# Designing a minibinder for a DksA C4-type domain protein

This site asks a binder to cover aromatic and aliphatic side chains while also accommodating acidic and basic groups that lie close together. The target is a DksA C4-type domain-containing protein from Actinomycetota, possibly a single domain of it, and the binder has 71 residues. All structures and outcomes here are computed, not measured, and real binding may differ.

Target sequence: MDDPFDHIRARFSRLYEPYISIGKGWYPLLLELDAELTTIDPDLRYAQIKEKWGELRVYTTSDIDVVRAAIHRAEAKSRITCESCGAAGSMCKRGSWYRTLCESCAAESNYVPHQAR

Starting binder: MSKKRIEFLKEVFGTPEGKRLLEEVADGGRHAIRRAKKRVRAESGDKRFIEALNVINVEIQFFLFDKIDPQ

Predicted structure:
Amino acid sequence: MDDPFDHIRARFSRLYEPYISIGKGWYPLLLELDAELTTIDPDLRYAQIKEKWGELRVYTTSDIDVVRAAIHRAEAKSRITCESCGAAGSMCKRGSWYRTLCESCAAESNYVPHQAR
Amino acid sequence: MSKKRIEFLKEVFGTPEGKRLLEEVADGGRHAIRRAKKRVRAESGDKRFIEALNVINVEIQFFLFDKIDPQ
Repeated sequence: MDDPFDHIRARFSRLYEPYISIGKGWYPLLLELDAELTTIDPDLRYAQIKEKWGELRVYTTSDIDVVRAAIHRAEAKSRITCESCGAAGSMCKRGSWYRTLCESCAAESNYVPHQAR
Repeated sequence: MSKKRIEFLKEVFGTPEGKRLLEEVADGGRHAIRRAKKRVRAESGDKRFIEALNVINVEIQFFLFDKIDPQ
């Protein structure tokens, strides 16, 4: 049940709860981003890491443009990576809920492709 | 902030022109925060001011890209 984010949680600002709310399919994507950000800005602190509208959202204390660019690249990659399993995925919808999922994970959870029709 | 003001901002900044202006405001905000932190470090080094500036930076990001996101 534990995720591999103890180090990332330790990098949260003390003024923000270290909530990380993403599916296992995005675990490698977040770990890769964190390693890159550690190289760019080792003093960076996280404020929130979550899924919103089917994409990864990462908020930090950094004011550095290179950090923002790295985060944007990870968010773009999340839009084509199944949040559940990590395979290639696309935007899917179930009612008013959006997630990026591969075909099989979408079928298992009753999501349908958003752009299918 | 009131629902009326938020809805107004969403309408204005939900356009292509509005989105470009929001990015300019966000860039300006990051640069202003960076300058303020540099000044604090050079003068007092008071970590409480650095932490407060970090919160302001985060809250600006939340407001611009989470609260008034047209979705």

In the starting model, binder helix 2 faces the target's D63, D65 and R68. Helix 3 runs from the target's R14–Y16 loop across the strands bearing A47, Q48 and Y59, toward K50, K52 and R57. Each step is compared with the parent sequence, meaning the best design up to that point.

## 1. E51R

When E51R is modeled, the complex is strongly destabilized. In binder helix 3, E51 forms a salt bridge with the target's R14. Arginine would turn that attraction into repulsion, which may be why no reliable pose emerges for the variant. The parent sequence stays.

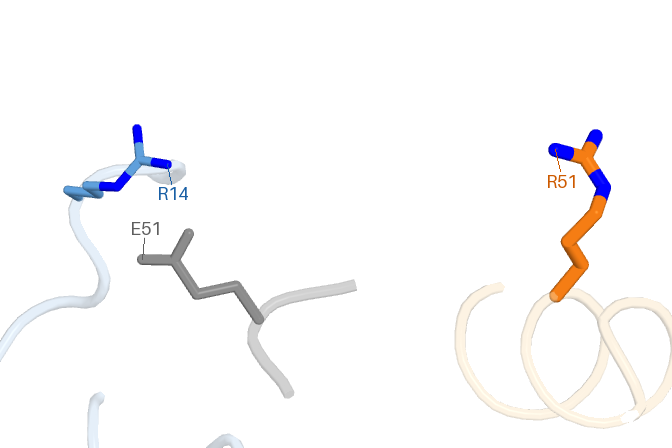
E51R, with the variant laid onto the earlier design's pose near target R14, showing the old side chain in gray, the new one in orange and the target in blue. These views use one predicted model apiece and draw its polar contacts as dashes; the text follows the consensus of the predictions, so the two can differ.

## 2. N54D

N54D likely gives a far better binder than the parent sequence. Both asparagine and aspartate rest against the target's T61 from helix 3. Elsewhere, binder H31 gains a hydrogen bond to target D65, while binder R34 loses the one from its backbone to target D63. These small shifts do not explain so large a gain. N54D is carried forward.

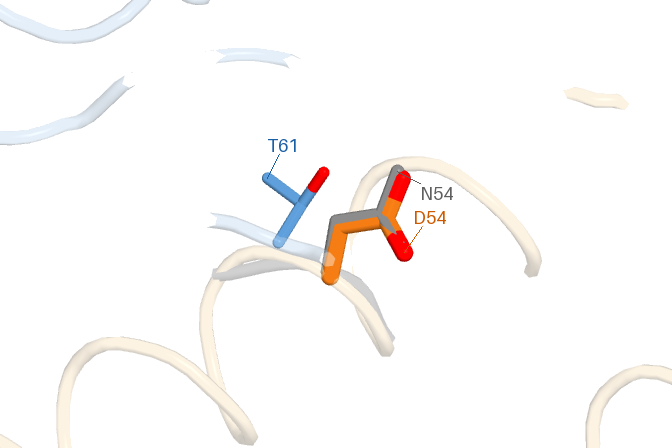
N54D beside target T61.

## 3. R30E + N57E

For R30E + N57E, the predicted verdict is a severely impaired binder. In helix 2, R30 pairs with the target's D65 and lies against its D63, whereas E30 makes no lasting contact. In helix 3, N57 hydrogen-bonds to the backbone of target T61 and S62; E57 gives this up and sits near the like charge of D63.

Both edits bring negative charge toward an acidic loop, so either could be responsible. New contacts from binder K4 and R5 to the target's R14–L15 stretch do not compensate, and the pair is dropped.

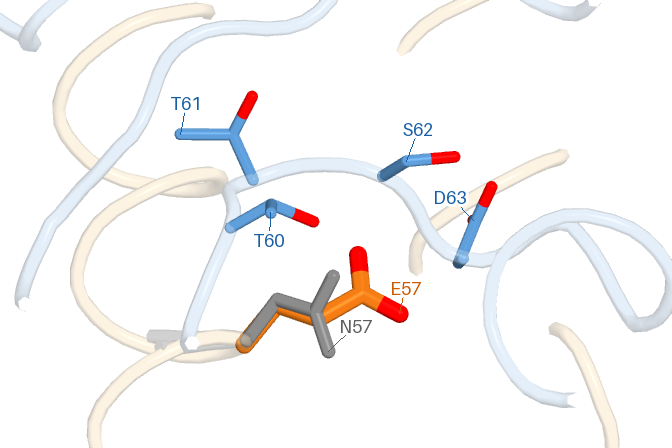
N57E with target T60, T61, S62 and D63.

## 4. K3E + A26Y

Predicted affinity increases following K3E + A26Y. Position 3, in binder helix 1, has no persistent target contact with either residue. In helix 2, Y26 reaches the target's R68, which alanine does not, and binder R30 moves away from that like charge and hydrogen-bonds to the backbone of target D63.

An aromatic ring is a good partner for arginine, making the tyrosine a plausible contributor, but the edits are not tested separately. Both join the parent sequence.

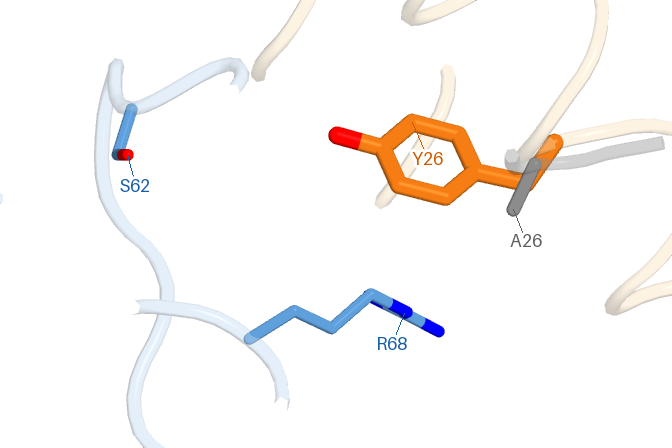
A26Y with target S62 and R68.

## 5. V55N

V55N is expected to render the binder less potent at binding the target. V55, in helix 3, only grazes the target's L15 and Y16. Asparagine lies against L15 and hydrogen-bonds to Y16, so the added contacts do not account for the decline. The cost may come from shielding a polar amide from water beside a leucine. Valine stays.

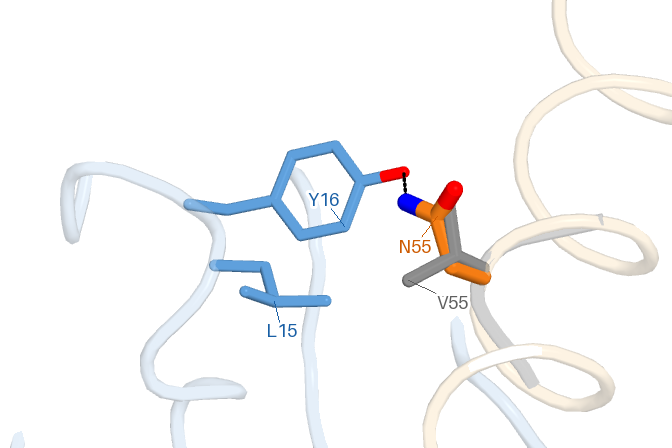
V55N beside target L15 and Y16.

## 6. E51D + N57S

Engineered into the parent sequence, E51D + N57S loosens predicted binding. D51 keeps the salt bridge to the target's R14 but loses the glutamate's contact with target L15. S57 no longer holds the target backbone at T61 and S62. Both side chains are shorter, so lost reach is a reasonable explanation, though their shares cannot be separated. Neither edit is kept.

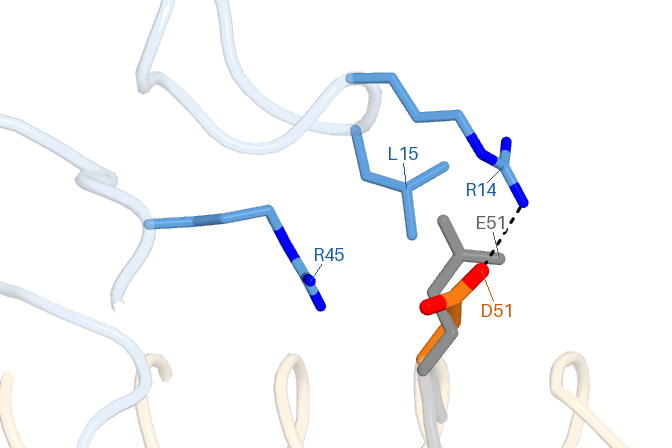
E51D with target R14, L15 and R45.

## 7. Y26T + R34G

Modeling Y26T + R34G destabilizes the complex. Threonine only brushes the target's R68, where tyrosine packs against it. Glycine gives up R34's packing on target D63 and its hydrogen bond to that residue's backbone, and may also loosen helix 2. Binder D27 picks up a salt bridge with R68, apparently too little to replace two large side chains. The parent sequence is unchanged.

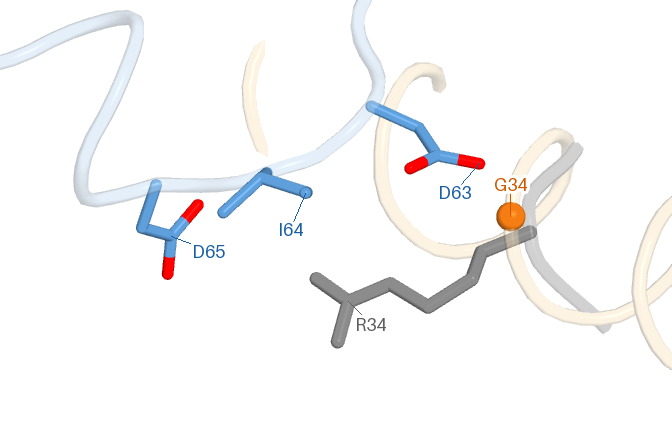
R34G beside target D63, I64 and D65.

## 8. Q61P

Q61P likely makes a much poorer binder than the parent sequence. From within helix 3, Q61 lies against the target's Y59 and hydrogen-bonds to the backbone of its T60. The variant cannot be placed on the target with any certainty. Proline has no side-chain group to make that bond and probably distorts the main binding helix as well. Glutamine stays.

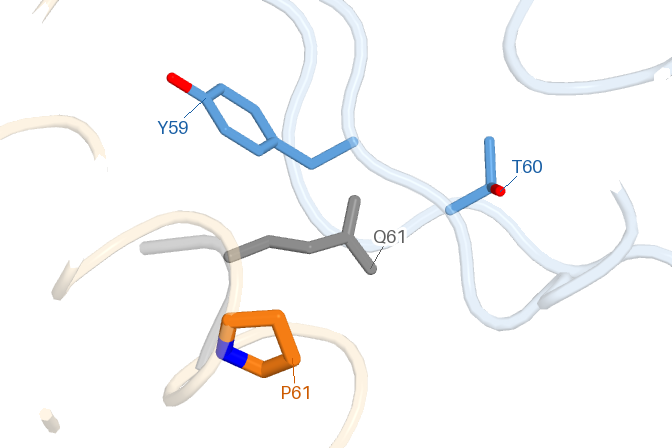
Q61P near target Y59 and T60.

## 9. H31R

The computed verdict on H31R is an improved binder. In helix 2, H31 makes only glancing contact with the target's D65, and R31 has no stable partner on the target. Binder R30 meanwhile loses its hydrogen bond to the target D63 backbone and moves back near target R68.

The contacts offer no explanation for the gain, although extra positive charge near the acidic loop could help at a distance. H31R enters the parent sequence.

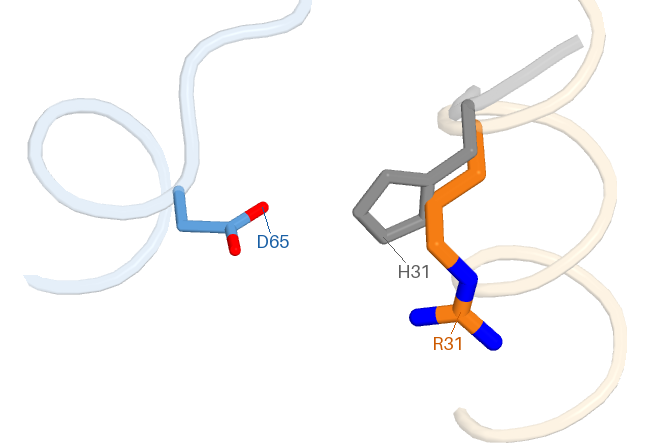
H31R near target D65.

## 10. Q61Y

Following Q61Y, predicted affinity decreases sharply. Tyrosine still touches the target's Y59 and finds a hydrogen bond to its H72, but the bond to the target T60 backbone is gone. Along helix 3, binder F62 loses target Y16 and Q48, and binder F65 loses target R68, while binder D27 and D66 gain contacts.

The bulky ring seems to shift how the helix sits. Proline and tyrosine both remove the glutamine's backbone bond, which suggests that it matters. The edit is discarded.

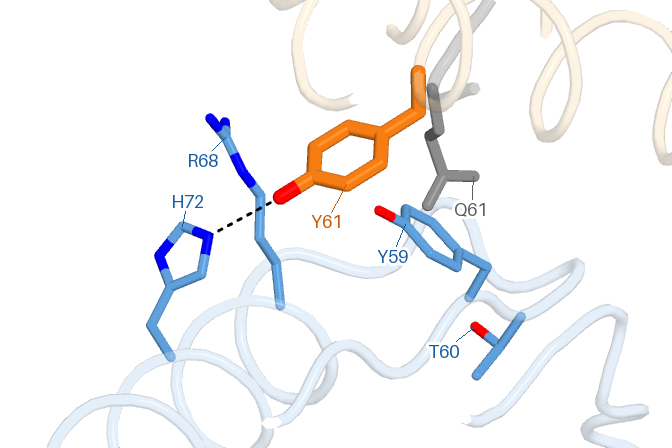
Q61Y with target Y59, T60, R68 and H72.

## 11. V58H

V58H renders the binder far less potent at binding, according to the prediction. V58, in helix 3, nestles among the target's Y16, A47 and T61. Histidine hydrogen-bonds to target Y16 and Q48, but binder Q61 loses its bond to the target T60 backbone and binder F62 comes away from target Y16 and Y59. A larger, polar ring probably crowds this spot at its neighbors' expense. Valine is retained.

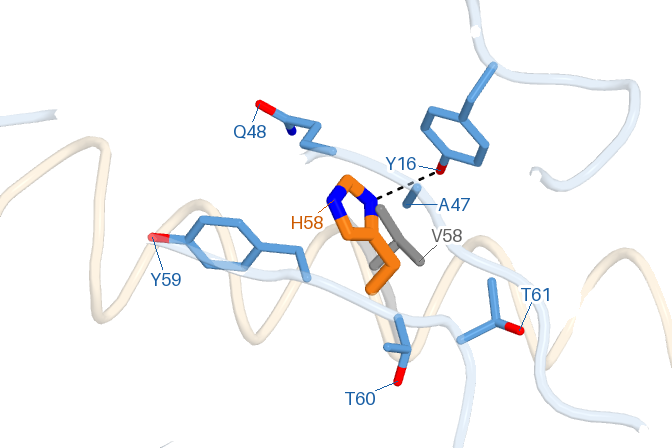
V58H among target Y16, A47, Q48, Y59, T60 and T61.

## 12. K19V

Introduced into the parent sequence, K19V is predicted to loosen binding. Neither residue at this helix 2 position holds a contact with the target, so the interface does not explain the result. Valine's branched side chain favors helices less than lysine does, which could affect the binder's own fold. Lysine stays.

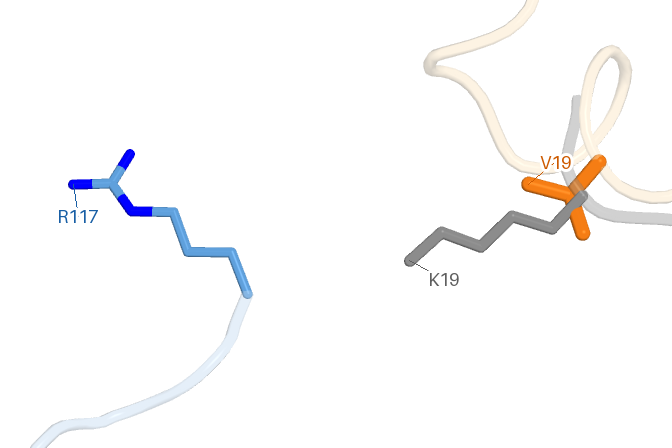
K19V with target R117.

## 13. P16Q

When P16Q is modeled, the complex is essentially unaffected. This position, near the start of binder helix 2, makes no sustained target contact as proline or glutamine. Proline is often well tolerated in a helix's first turn, so replacing it may offer little. The parent sequence keeps P16.

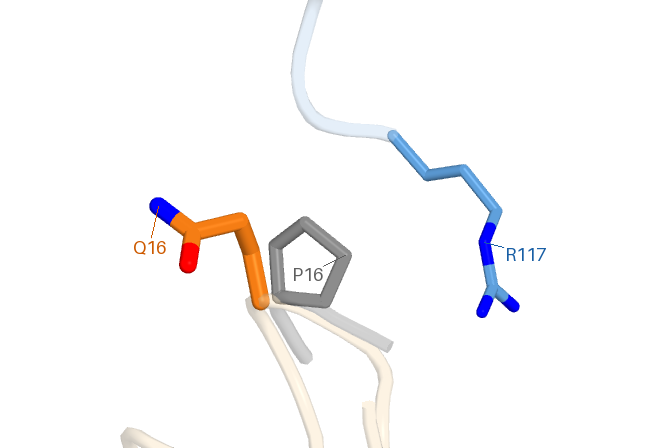
P16Q with target R117.

## 14. D54N

D54N likely leaves the binder on par with the parent sequence. It reverses step 2, and again both side chains rest against the target's T61. The large earlier advantage of aspartate does not reappear now that K3E, A26Y and H31R are present. Its benefit may depend on the surrounding sequence, so these results do not establish a need for negative charge here. D54 remains.

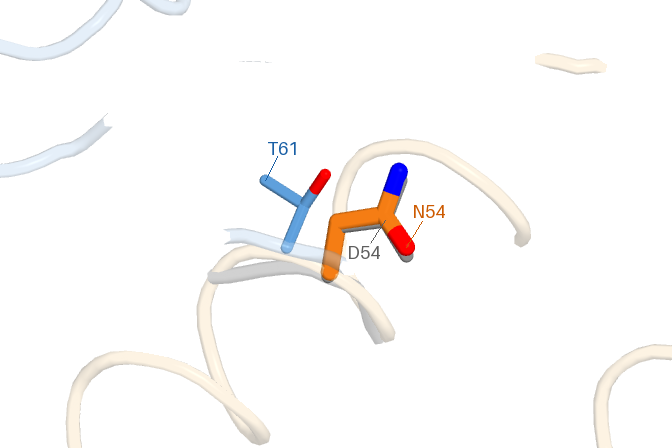
D54N beside target T61.

## 15. K37E

For K37E, the predicted verdict is a greatly impaired binder. K37, in helix 2, forms a salt bridge with the target's D63, and glutamate puts a like charge there instead. Binder R34 switches its salt bridge from target D65 to D63, and binder F65 loses its contact with target R68. Repulsion from the acidic loop is the likely cause of the decline. The lysine is kept.

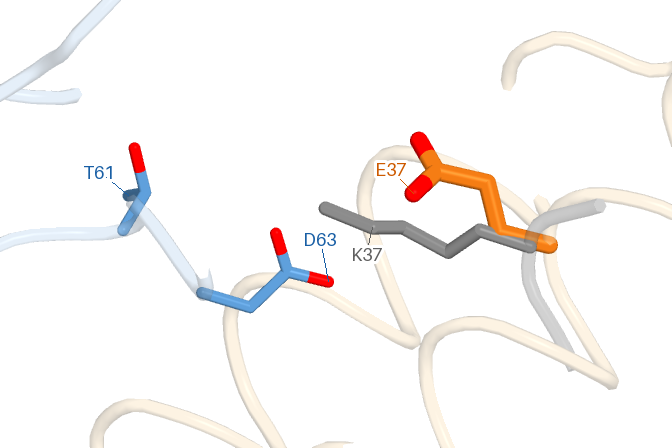
K37E with target T61 and D63.

## 16. F62L

Predicted affinity is maintained following F62L. From helix 3, phenylalanine covers the target's Y16, Q48 and Y59, while leucine keeps Q48 and Y59 but no longer reaches Y16. Nonpolar bulk appears sufficient here, even without an aromatic ring. With no clear gain, F62 stays.

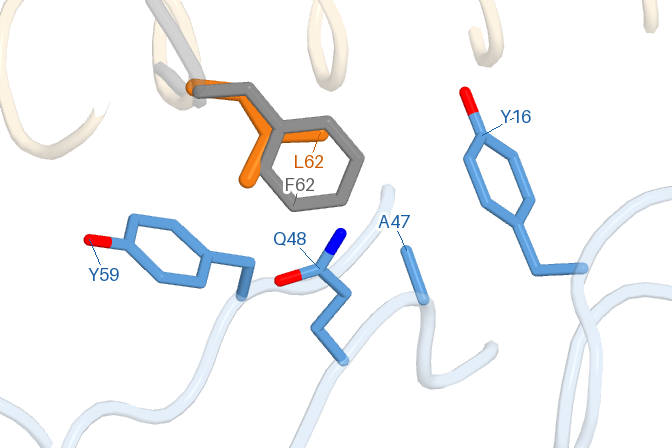
F62L with target Y16, A47, Q48 and Y59.

## 17. F65R

F65R is computed to make the binder less potent at binding. F65, late in helix 3, lies against the target's R68. Arginine keeps the backbone hydrogen bond to target R57, touches target Y59 and forms a salt bridge with target E75. However, it gives up the packing on R68 and brings positive charge close to R57. A neutral ring seems better suited to a place flanked by arginines, and the edit is dropped.

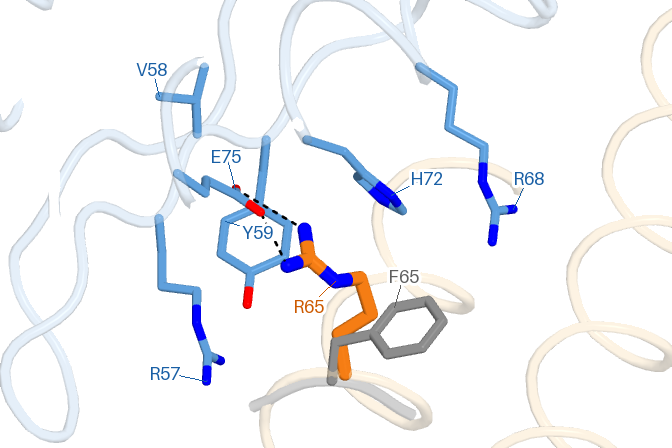
F65R with target R57, V58, Y59, R68, H72 and E75.

## 18. R30E

Engineered into the parent sequence, R30E greatly loosens predicted binding. R30 lies against the target's D63 and pairs with its D65, despite the nearby positive charge of target R68. The glutamate variant yields no dependable pose, probably because an acid now faces two aspartates. R30E is thus damaging by itself and could account for step 3, though that does not clear N57E. Arginine stays.

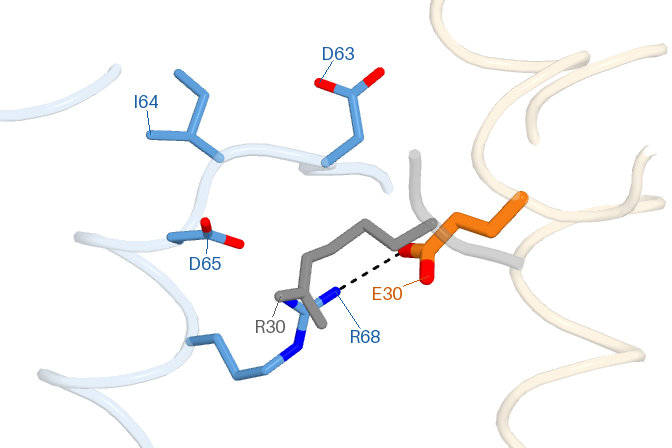
R30E with target D63, I64, D65 and R68.

## The resulting design and what the target wants

The best design overall is the one from step 9, carrying K3E + A26Y + H31R + N54D. It is predicted to bind far better than the starting binder, and its modeled interface is well defined.

Final binder: MSEKRIEFLKEVFGTPEGKRLLEEVYDGGRRAIRRAKKRVRAESGDKRFIEALDVINVEIQFFLFDKIDPQ

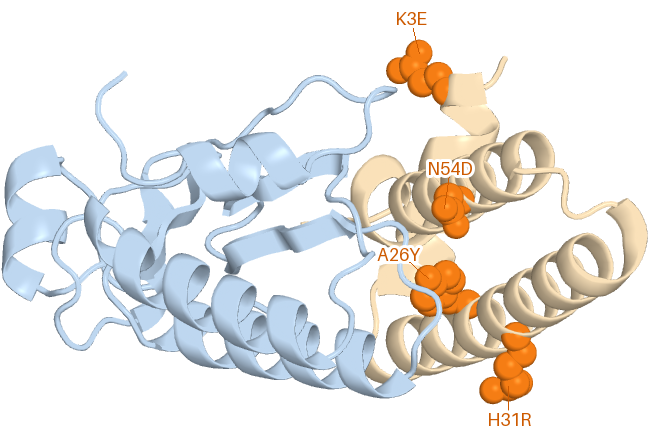
The whole final complex, with the target in pale blue, the binder in pale orange and side chains that differ from the start as orange spheres.

The predictions favor a basic face on binder helix 2, with R30, R34 and K37 meeting the target's D63 and D65, and R31 nearby. Acids at binder positions 30 and 37 are strongly disfavored. The target's basic residues are met by acids: binder E51 pairs with R14, E23 with R68, D66 with K50 and K52, and D69 with R57. Of these, only E51 is probed, and reversing its charge is very costly. Target R68 also accepts aromatic neighbors, binder F65 and Y26, although the tyrosine is only tested alongside other edits.

Along binder helix 3, the predictions favor compact nonpolar side chains at 55 and 58, a larger nonpolar one such as phenylalanine or leucine at 62, and amides at 57 and 61 that reach the backbone of target T60–S62. The evidence for N57 comes only from paired edits, and position 54 takes aspartate or asparagine in the final background. The changes to avoid are proline within this helix, bulky rings at 58 or 61, arginine at 65, and new hydrogen bonds that come at the expense of the existing fit.